The nanobody covered a mostly helical patch of RuvC, the bacterial endonuclease that resolves Holliday junctions. One helix offered a hydrophobic face flanked by basic residues, and beside it a helix end and a loop exposed their backbone. All structures and effects on binding described here were predicted by computer, not measured at the bench.

Target sequence: MAAPIRILGLDPGLRKTGWGIILSEGSKLGFVACGCVESDEKRTLAERLRQLHDGLAGVIAAWTPDEAAVEETFVNRDPQSALKLGQARGIALVVPALAGLSVAEYAANLVKKTVVGVGHADKKQVQMMIRVLLPKAETTSADAADALAVAICHAQHRGMRNLAVQMRAGGSPV

Starting nanobody, numbered sequentially rather than by an antibody scheme: DVQLVESGGGLVQPGGSLRLSCAASESIYLVIVMAWYRQGPGEQRELVAVINNKGKPDYADSVKGRFTISRDNAKNMVYLLMSNLRPEDTAVYYCNRIGLDPWGQGTQVTVSS

Predicted structure:
Amino acid sequence: MAAPIRILGLDPGLRKTGWGIILSEGSKLGFVACGCVESDEKRTLAERLRQLHDGLAGVIAAWTPDEAAVEETFVNRDPQSALKLGQARGIALVVPALAGLSVAEYAANLVKKTVVGVGHADKKQVQMMIRVLLPKAETTSADAADALAVAICHAQHRGMRNLAVQMRAGGSPV
Amino acid sequence: DVQLVESGGGLVQPGGSLRLSCAASESIYLVIVMAWYRQGPGEQRELVAVINNKGKPDYADSVKGRFTISRDNAKNMVYLLMSNLRPEDTAVYYCNRIGLDPWGQGTQVTVSS
Repeated sequence: MAAPIRILGLDPGLRKTGWGIILSEGSKLGFVACGCVESDEKRTLAERLRQLHDGLAGVIAAWTPDEAAVEETFVNRDPQSALKLGQARGIALVVPALAGLSVAEYAANLVKKTVVGVGHADKKQVQMMIRVLLPKAETTSADAADALAVAICHAQHRGMRNLAVQMRAGGSPV
Repeated sequence: DVQLVESGGGLVQPGGSLRLSCAASESIYLVIVMAWYRQGPGEQRELVAVINNKGKPDYADSVKGRFTISRDNAKNMVYLLMSNLRPEDTAVYYCNRIGLDPWGQGTQVTVSS
């Protein structure tokens, strides 16, 4: 039925961008890898964005995901923090796109509802659920757990997304 | 379309115990994770305990050491053994598969203070 695919989930952040890769085959989920890409706070913004770019490109080269998913983050703090987060998020979007991956985006509350069952889940609840859903990922940081949650959310929603893309391209609705 | 029916709630004194049951209308053998949630008066629903299809459990910090989740795939049952109950455990308890609507009616647990 469904071919197995590797899904890269990303939790953007300037200092740390969480990444997680799962194998999705029908209803089955498997852990592949996870981690964080970091930037050096002592460097310029441009250098930090390059560090994030190079790190994420390395993850894609090492683990060869088929599709990517990125969390939408709402920030209403000061304008400079919002801009820097947006720039880090831009890197998280463009790097997989440059590698030829489709890139989906998911609201934070949808990711939480999909993985935990409630849209207001906190980071501990996400980690708790990741340990149970992906047992081989037992020593996962909070950032990596959030990234794996994005990947799981994509696994559950990609079917309807792919159908919608086919319909816009004039494909048969199947 | 699995229907889940919670039962076993009631009124209990602090320090007491209750065992909640969750009966599924269809096989849960392939359901990777089953969970218990609760919703206290005026509060949002929160995750309490989870268990995967191999029997590995995990718990919210507030109940760790006092609650035990288990599942019996052959009987399509999920259980929550609650010990050393406290007034803050007063809530409607729900059983569910992750991320699925609709929810069951739940079972009321009231710990007298």

At the outset, the binder's Val33, Leu47, Val50 and Ile98 covered the hydrophobic face, the target's Met128, Met129, Val132 and Leu133. Framework residues Tyr37, Gln44 and Arg45 followed the target from Val116 to His120, and three binder aspartates formed salt bridges. Each mutant was made from, and compared with, the best design so far, which I call the reference.

Binding under Val33 to Leu, in CDR1, was predicted to be impaired. The valine had rested against the target's Val132 and Leu133, whereas the mutant could not be placed reliably. Leucine reaches farther, and perhaps there was no room for it.

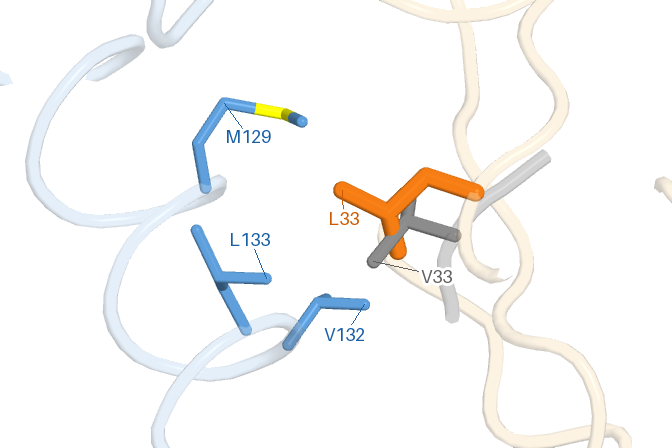
Val33 to Leu near the target's Met129, Val132 and Leu133, with the old side chain gray, the new one orange and target residues blue. Here and below, any dashes link polar atoms that lie close in one sampled model; a bond that most other predictions lack is treated as absent in the text.

Changing Lys56 to Trp, in CDR2, did essentially nothing to predicted binding. The lysine had grazed the target's Arg131, Val132 and Pro135, and the indole lay against Pro135. Aromatic rings often suit proline, but this peripheral contact apparently added little, and lysine stayed.

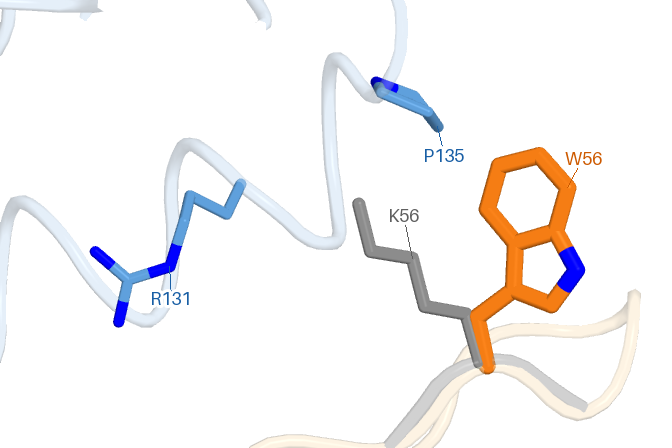
Lys56 to Trp beside the target's Arg131 and Pro135.

When Pro57 to Ser was introduced, also in CDR2, predicted binding improved. Proline had made no consistent contact, and serine only brushed the target's Val132, too little to explain the gain. Removing the ring may have relaxed the loop. This mutant became the reference.

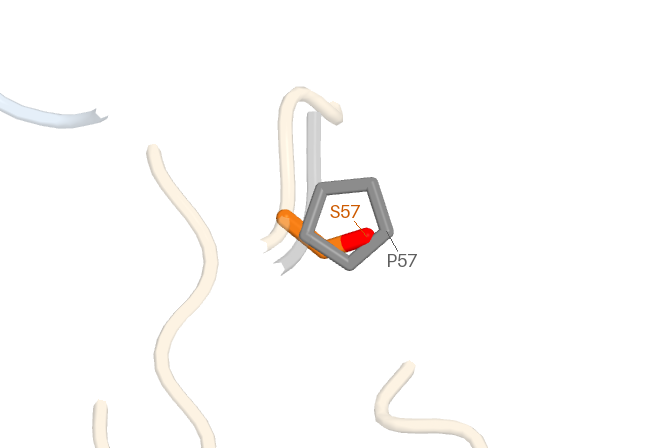
Pro57 to Ser, with no target residue near enough to be drawn.

Under Ile98 to Asn and Leu100 to Gly, both in CDR3, modelled binding improved. Isoleucine had lain against the target's Met129 and Leu133; asparagine kept Met129 and hydrogen-bonded to the backbone of Thr114 and Val115. An amide suits a helix end, where carbonyls lack their usual partners. Gly100 skimmed the target's Lys113 and Gly117, where leucine had found no lasting contact, and the binder's Val33 picked up Met129. Neither change was tested alone, and both were carried forward.

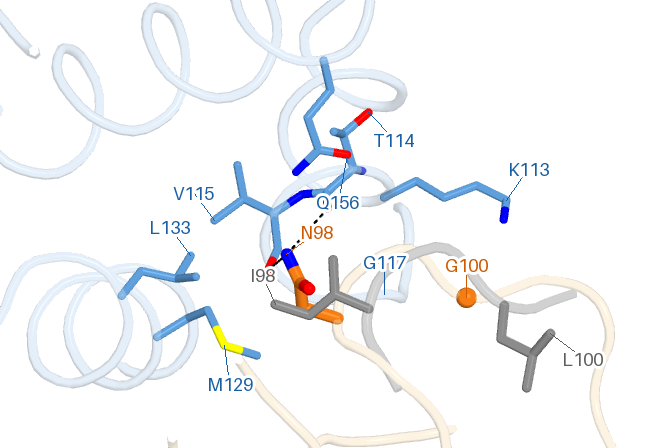
Ile98 to Asn and Leu100 to Gly among the target's Lys113, Thr114, Val115, Gly117 and Met129.

Combining Ile51 to Val, Lys56 to Arg and Gly99 to Arg reduced predicted binding. Position 51 remained marginal, while Arg56 gained a hydrogen bond to the backbone of the target's Arg131. Arg99 grazed the target's Gln156 instead of Lys113, Thr114 and Gly117, and the binder's Tyr37 lost its packing against Val116. Extra positive charge may have been unwelcome on this basic surface. The reference stood.

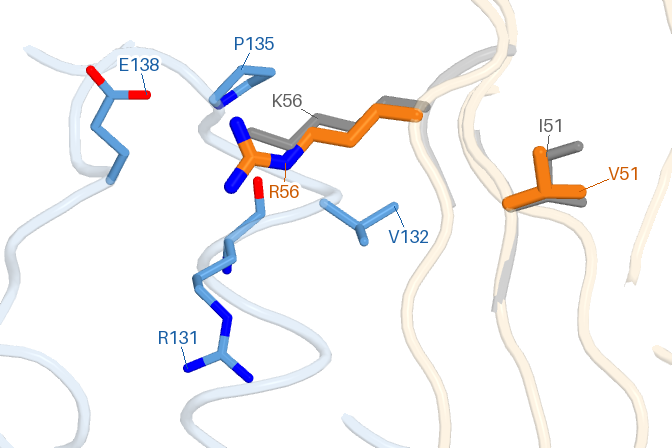
Lys56 to Arg and Ile51 to Val near the target's Arg131, Val132 and Pro135.

With Asn52 to Leu and Gly100 to Glu, predicted binding was greatly weakened. No reliable complex emerged, so the new contacts were unknown. Asn52 had both touched the target's Val132 and hydrogen-bonded to its backbone, and a leucine side chain cannot make that bond.

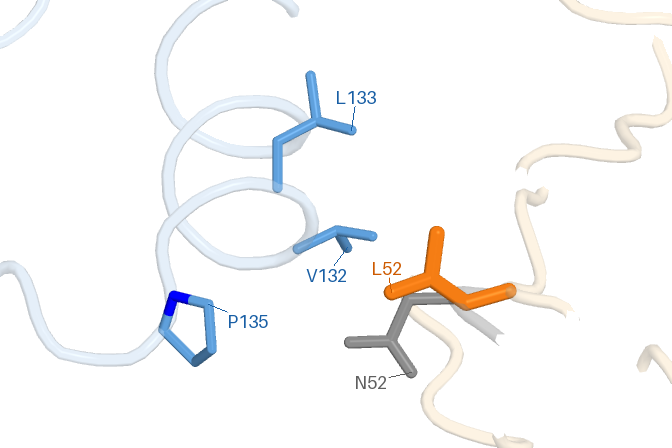
Asn52 to Leu beside the target's Val132, Leu133 and Pro135.

Computed binding under Asp58 to Tyr, Asn98 to Trp and Gly100 to Thr was severely impaired, again without a dependable placement. The mutant gave up the carboxylate that had paired with the target's Arg131 and the amide that had bound Thr114 and Val115, and it added bulk to CDR3. Any of these could have been responsible.

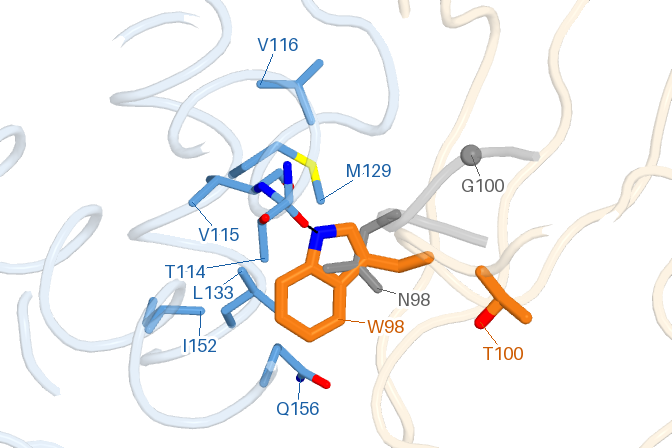
Asn98 to Trp and Gly100 to Thr near the target's Thr114, Val115, Met129 and Leu133.

Pairing Asn52 to Leu with Lys56 to Arg lowered predicted binding. Leu52 still met the target's Val132 but lacked the hydrogen bond, and Arg56 was as peripheral as lysine. The binder's Asp58 gained contact with Val132, but its Val33 left Met129 and Leu133, its Tyr37 lost packing against Val116, and its Lys64 approached the like-charged Arg131. The loss was milder than when Leu52 came with Glu100, suggesting that the glutamate had contributed there.

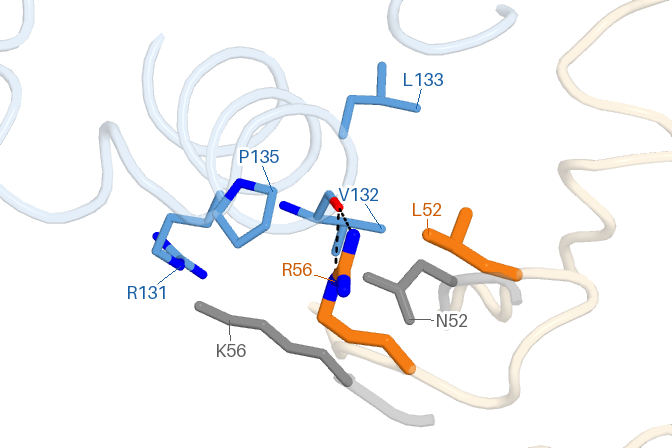
Lys56 to Arg and Asn52 to Leu along the target's Arg131, Val132, Leu133 and Pro135.

When Val50 to Thr, Asn52 to Tyr and Gly99 to Met were introduced, modelled binding fell sharply and the nanobody had no trustworthy position. Val50 had sat among the target's Met128, Met129 and Val132, probably a poor place for a hydroxyl. The amide at 52 was also gone, so the cause could not be singled out.

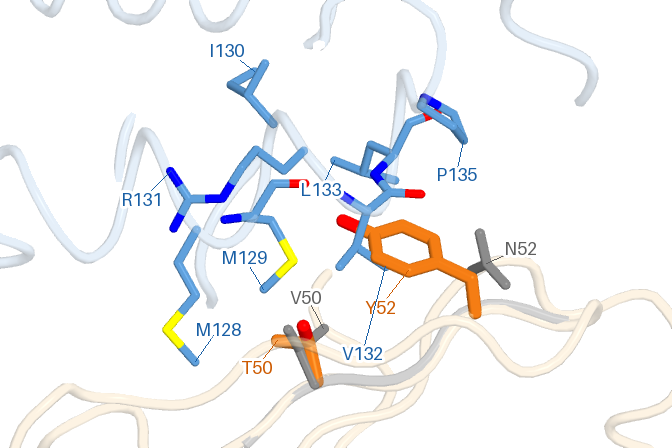
Asn52 to Tyr and Val50 to Thr, laid onto the earlier design's pose, near the target's Met128, Met129 and Val132.

Under Val50 to Leu, Tyr59 to Val and Asp101 to Trp, predicted binding was heavily impaired. Leu50 kept valine's partners, and position 59 still only skirted the target's Met128. Trp101, however, lost the salt bridge to the target's Lys113 and found nothing in its place, and the binder's Tyr37 lost packing against Val116. The missing ion pair was a plausible cause, though crowding at 50 could have contributed.

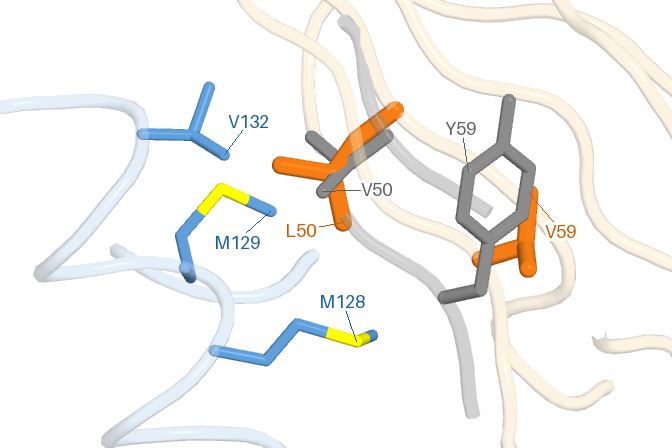
Val50 to Leu and Tyr59 to Val by the target's Met128, Met129 and Val132.

The mutant with Asn52 to Arg, Lys56 to Thr and Gly100 to Arg greatly reduced expected binding. Arg52 hydrogen-bonded to the backbone of the target's Val132 and Leu133 and reached Pro135, while Thr56 merely brushed Val132. Arg100 grazed the target's Gln156 rather than Lys113 and Gly117, the binder's Asp101 lost its salt bridge, and its Val33 left Met129. A disturbed CDR3 may have outweighed the new bonding in CDR2.

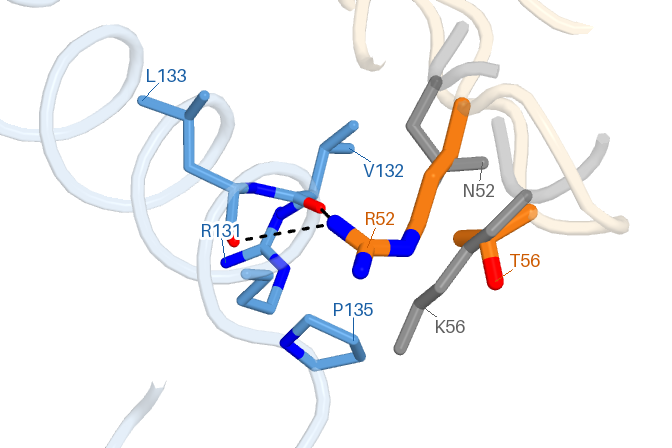
Asn52 to Arg and Lys56 to Thr near the target's Arg131, Val132, Leu133 and Pro135.

With Asn98 to Asp and Gly100 to Phe, predicted binding was much weaker. Asp98 stayed against the target's Met129 but lost the bonds to Thr114 and Val115, presumably because a carboxylate cannot donate to backbone carbonyls. Phe100 found no stable partner, and the binder's Val33 again left Met129.

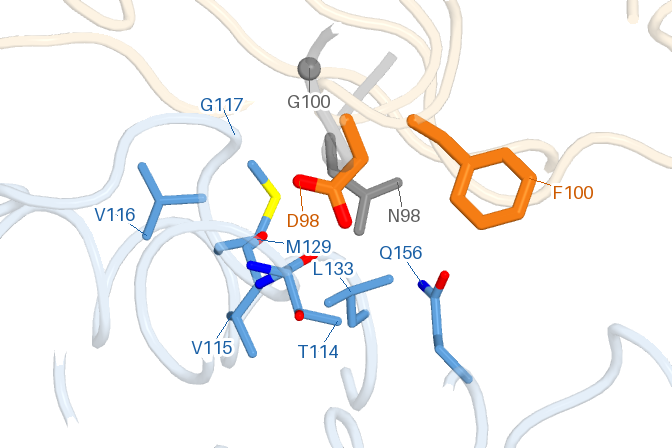
Asn98 to Asp and Gly100 to Phe near the target's Thr114, Val115, Gly117 and Met129.

Modelled binding under Ile32 to Thr, in CDR1, and Asn98 to His was preserved. Position 32 was marginal with either side chain. Histidine, which can donate hydrogen bonds, kept the target's Thr114 backbone and Met129 and traded Val115 for Gln156 and Leu133, while the binder's Val33 lost Met129. The exchange looked roughly even, and the reference stayed.

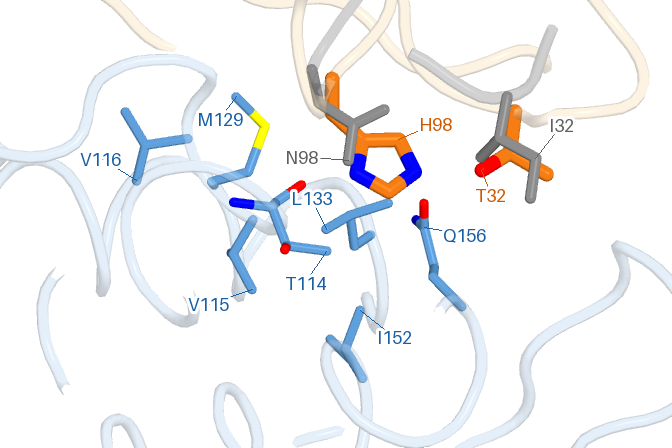
Asn98 to His and Ile32 to Thr near the target's Thr114, Met129, Leu133 and Gln156.

Together, Ile32 to Asn, Ser57 to Asp and Gly99 to Thr improved predicted binding. Asn32 and Asp57 only brushed the target's Leu133 and Val132, respectively, much as their predecessors had. Thr99 hydrogen-bonded through its backbone to the target's Lys113, which glycine had merely skimmed, although the binder's Val33 lost Met129. That bond may have helped, as may the added negative charge, but neither was isolated. All three changes entered the reference.

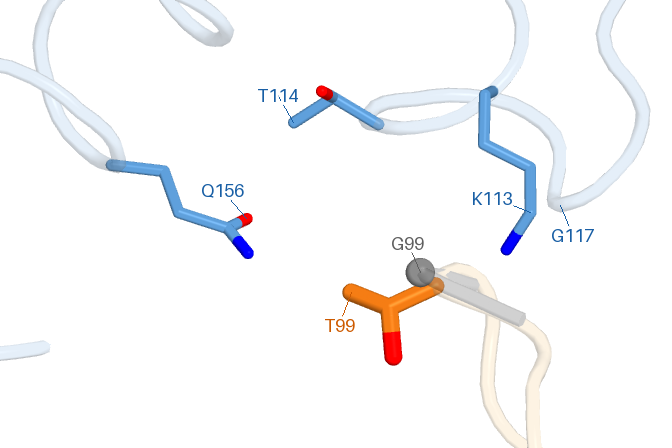
Gly99 to Thr beside the target's Lys113, Thr114, Gly117 and Gln156.

When Val50 to Ile and Gly100 to Gln were introduced, computed binding dropped steeply. Ile50 retained valine's partners, but Gln100 made no persistent contact. The binder's Leu47 left the target's Gln125, its Lys56 left Pro135, and its Asn98 lost the bond to Thr114. Either larger side chain might have shifted the fit.

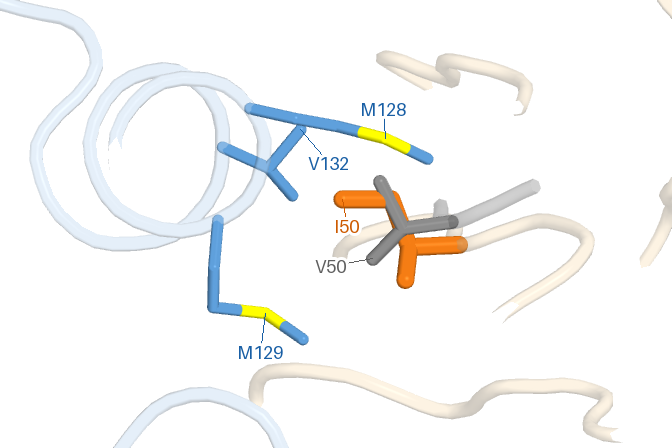
Val50 to Ile against the target's Met128, Met129 and Val132.

The best design overall therefore carried Asn32, Asp57, Asn98, Thr99 and Gly100. It was predicted to bind far better than the starting nanobody, with moderate confidence in the modelled interface.

Final sequence: DVQLVESGGGLVQPGGSLRLSCAASESIYLVNVMAWYRQGPGEQRELVAVINNKGKDDYADSVKGRFTISRDNAKNMVYLLMSNLRPEDTAVYYCNRNTGDPWGQGTQVTVSS

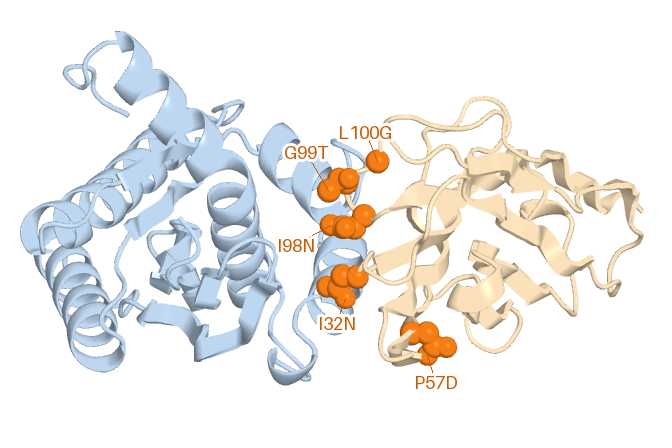
The final complex, with the target pale blue, the binder pale orange and side chains that differ from the start as orange spheres.

For this target, the predictions favored a compact hydrophobic center, with the binder's Val33, Leu47 and Val50 over the target's Met128, Met129, Val132 and Leu133. Around it they favored hydrogen bonds to exposed target backbone: Asn52 to Val132, Asn98 to Thr114 and Val115 (with histidine a comparable donor), and the framework's Tyr37 and Arg45 to Val116 and His120. The binder's Asp58, Asp61 and Asp101 matched the target's Arg131, Lys124 and Lys113, and serine or aspartate at 57 and threonine at 99 featured in the predicted gains.

The predictions argued against leucine at 33, replacing Val50 or Asn52, removing the salt-bridging aspartates, adding arginines to CDR3 and replacing Gly100. Every mutant that gave up that glycine fared far worse, perhaps because the loop needed its flexibility. Apart from leucine at 33, though, these warnings came from combined changes and remained inferences.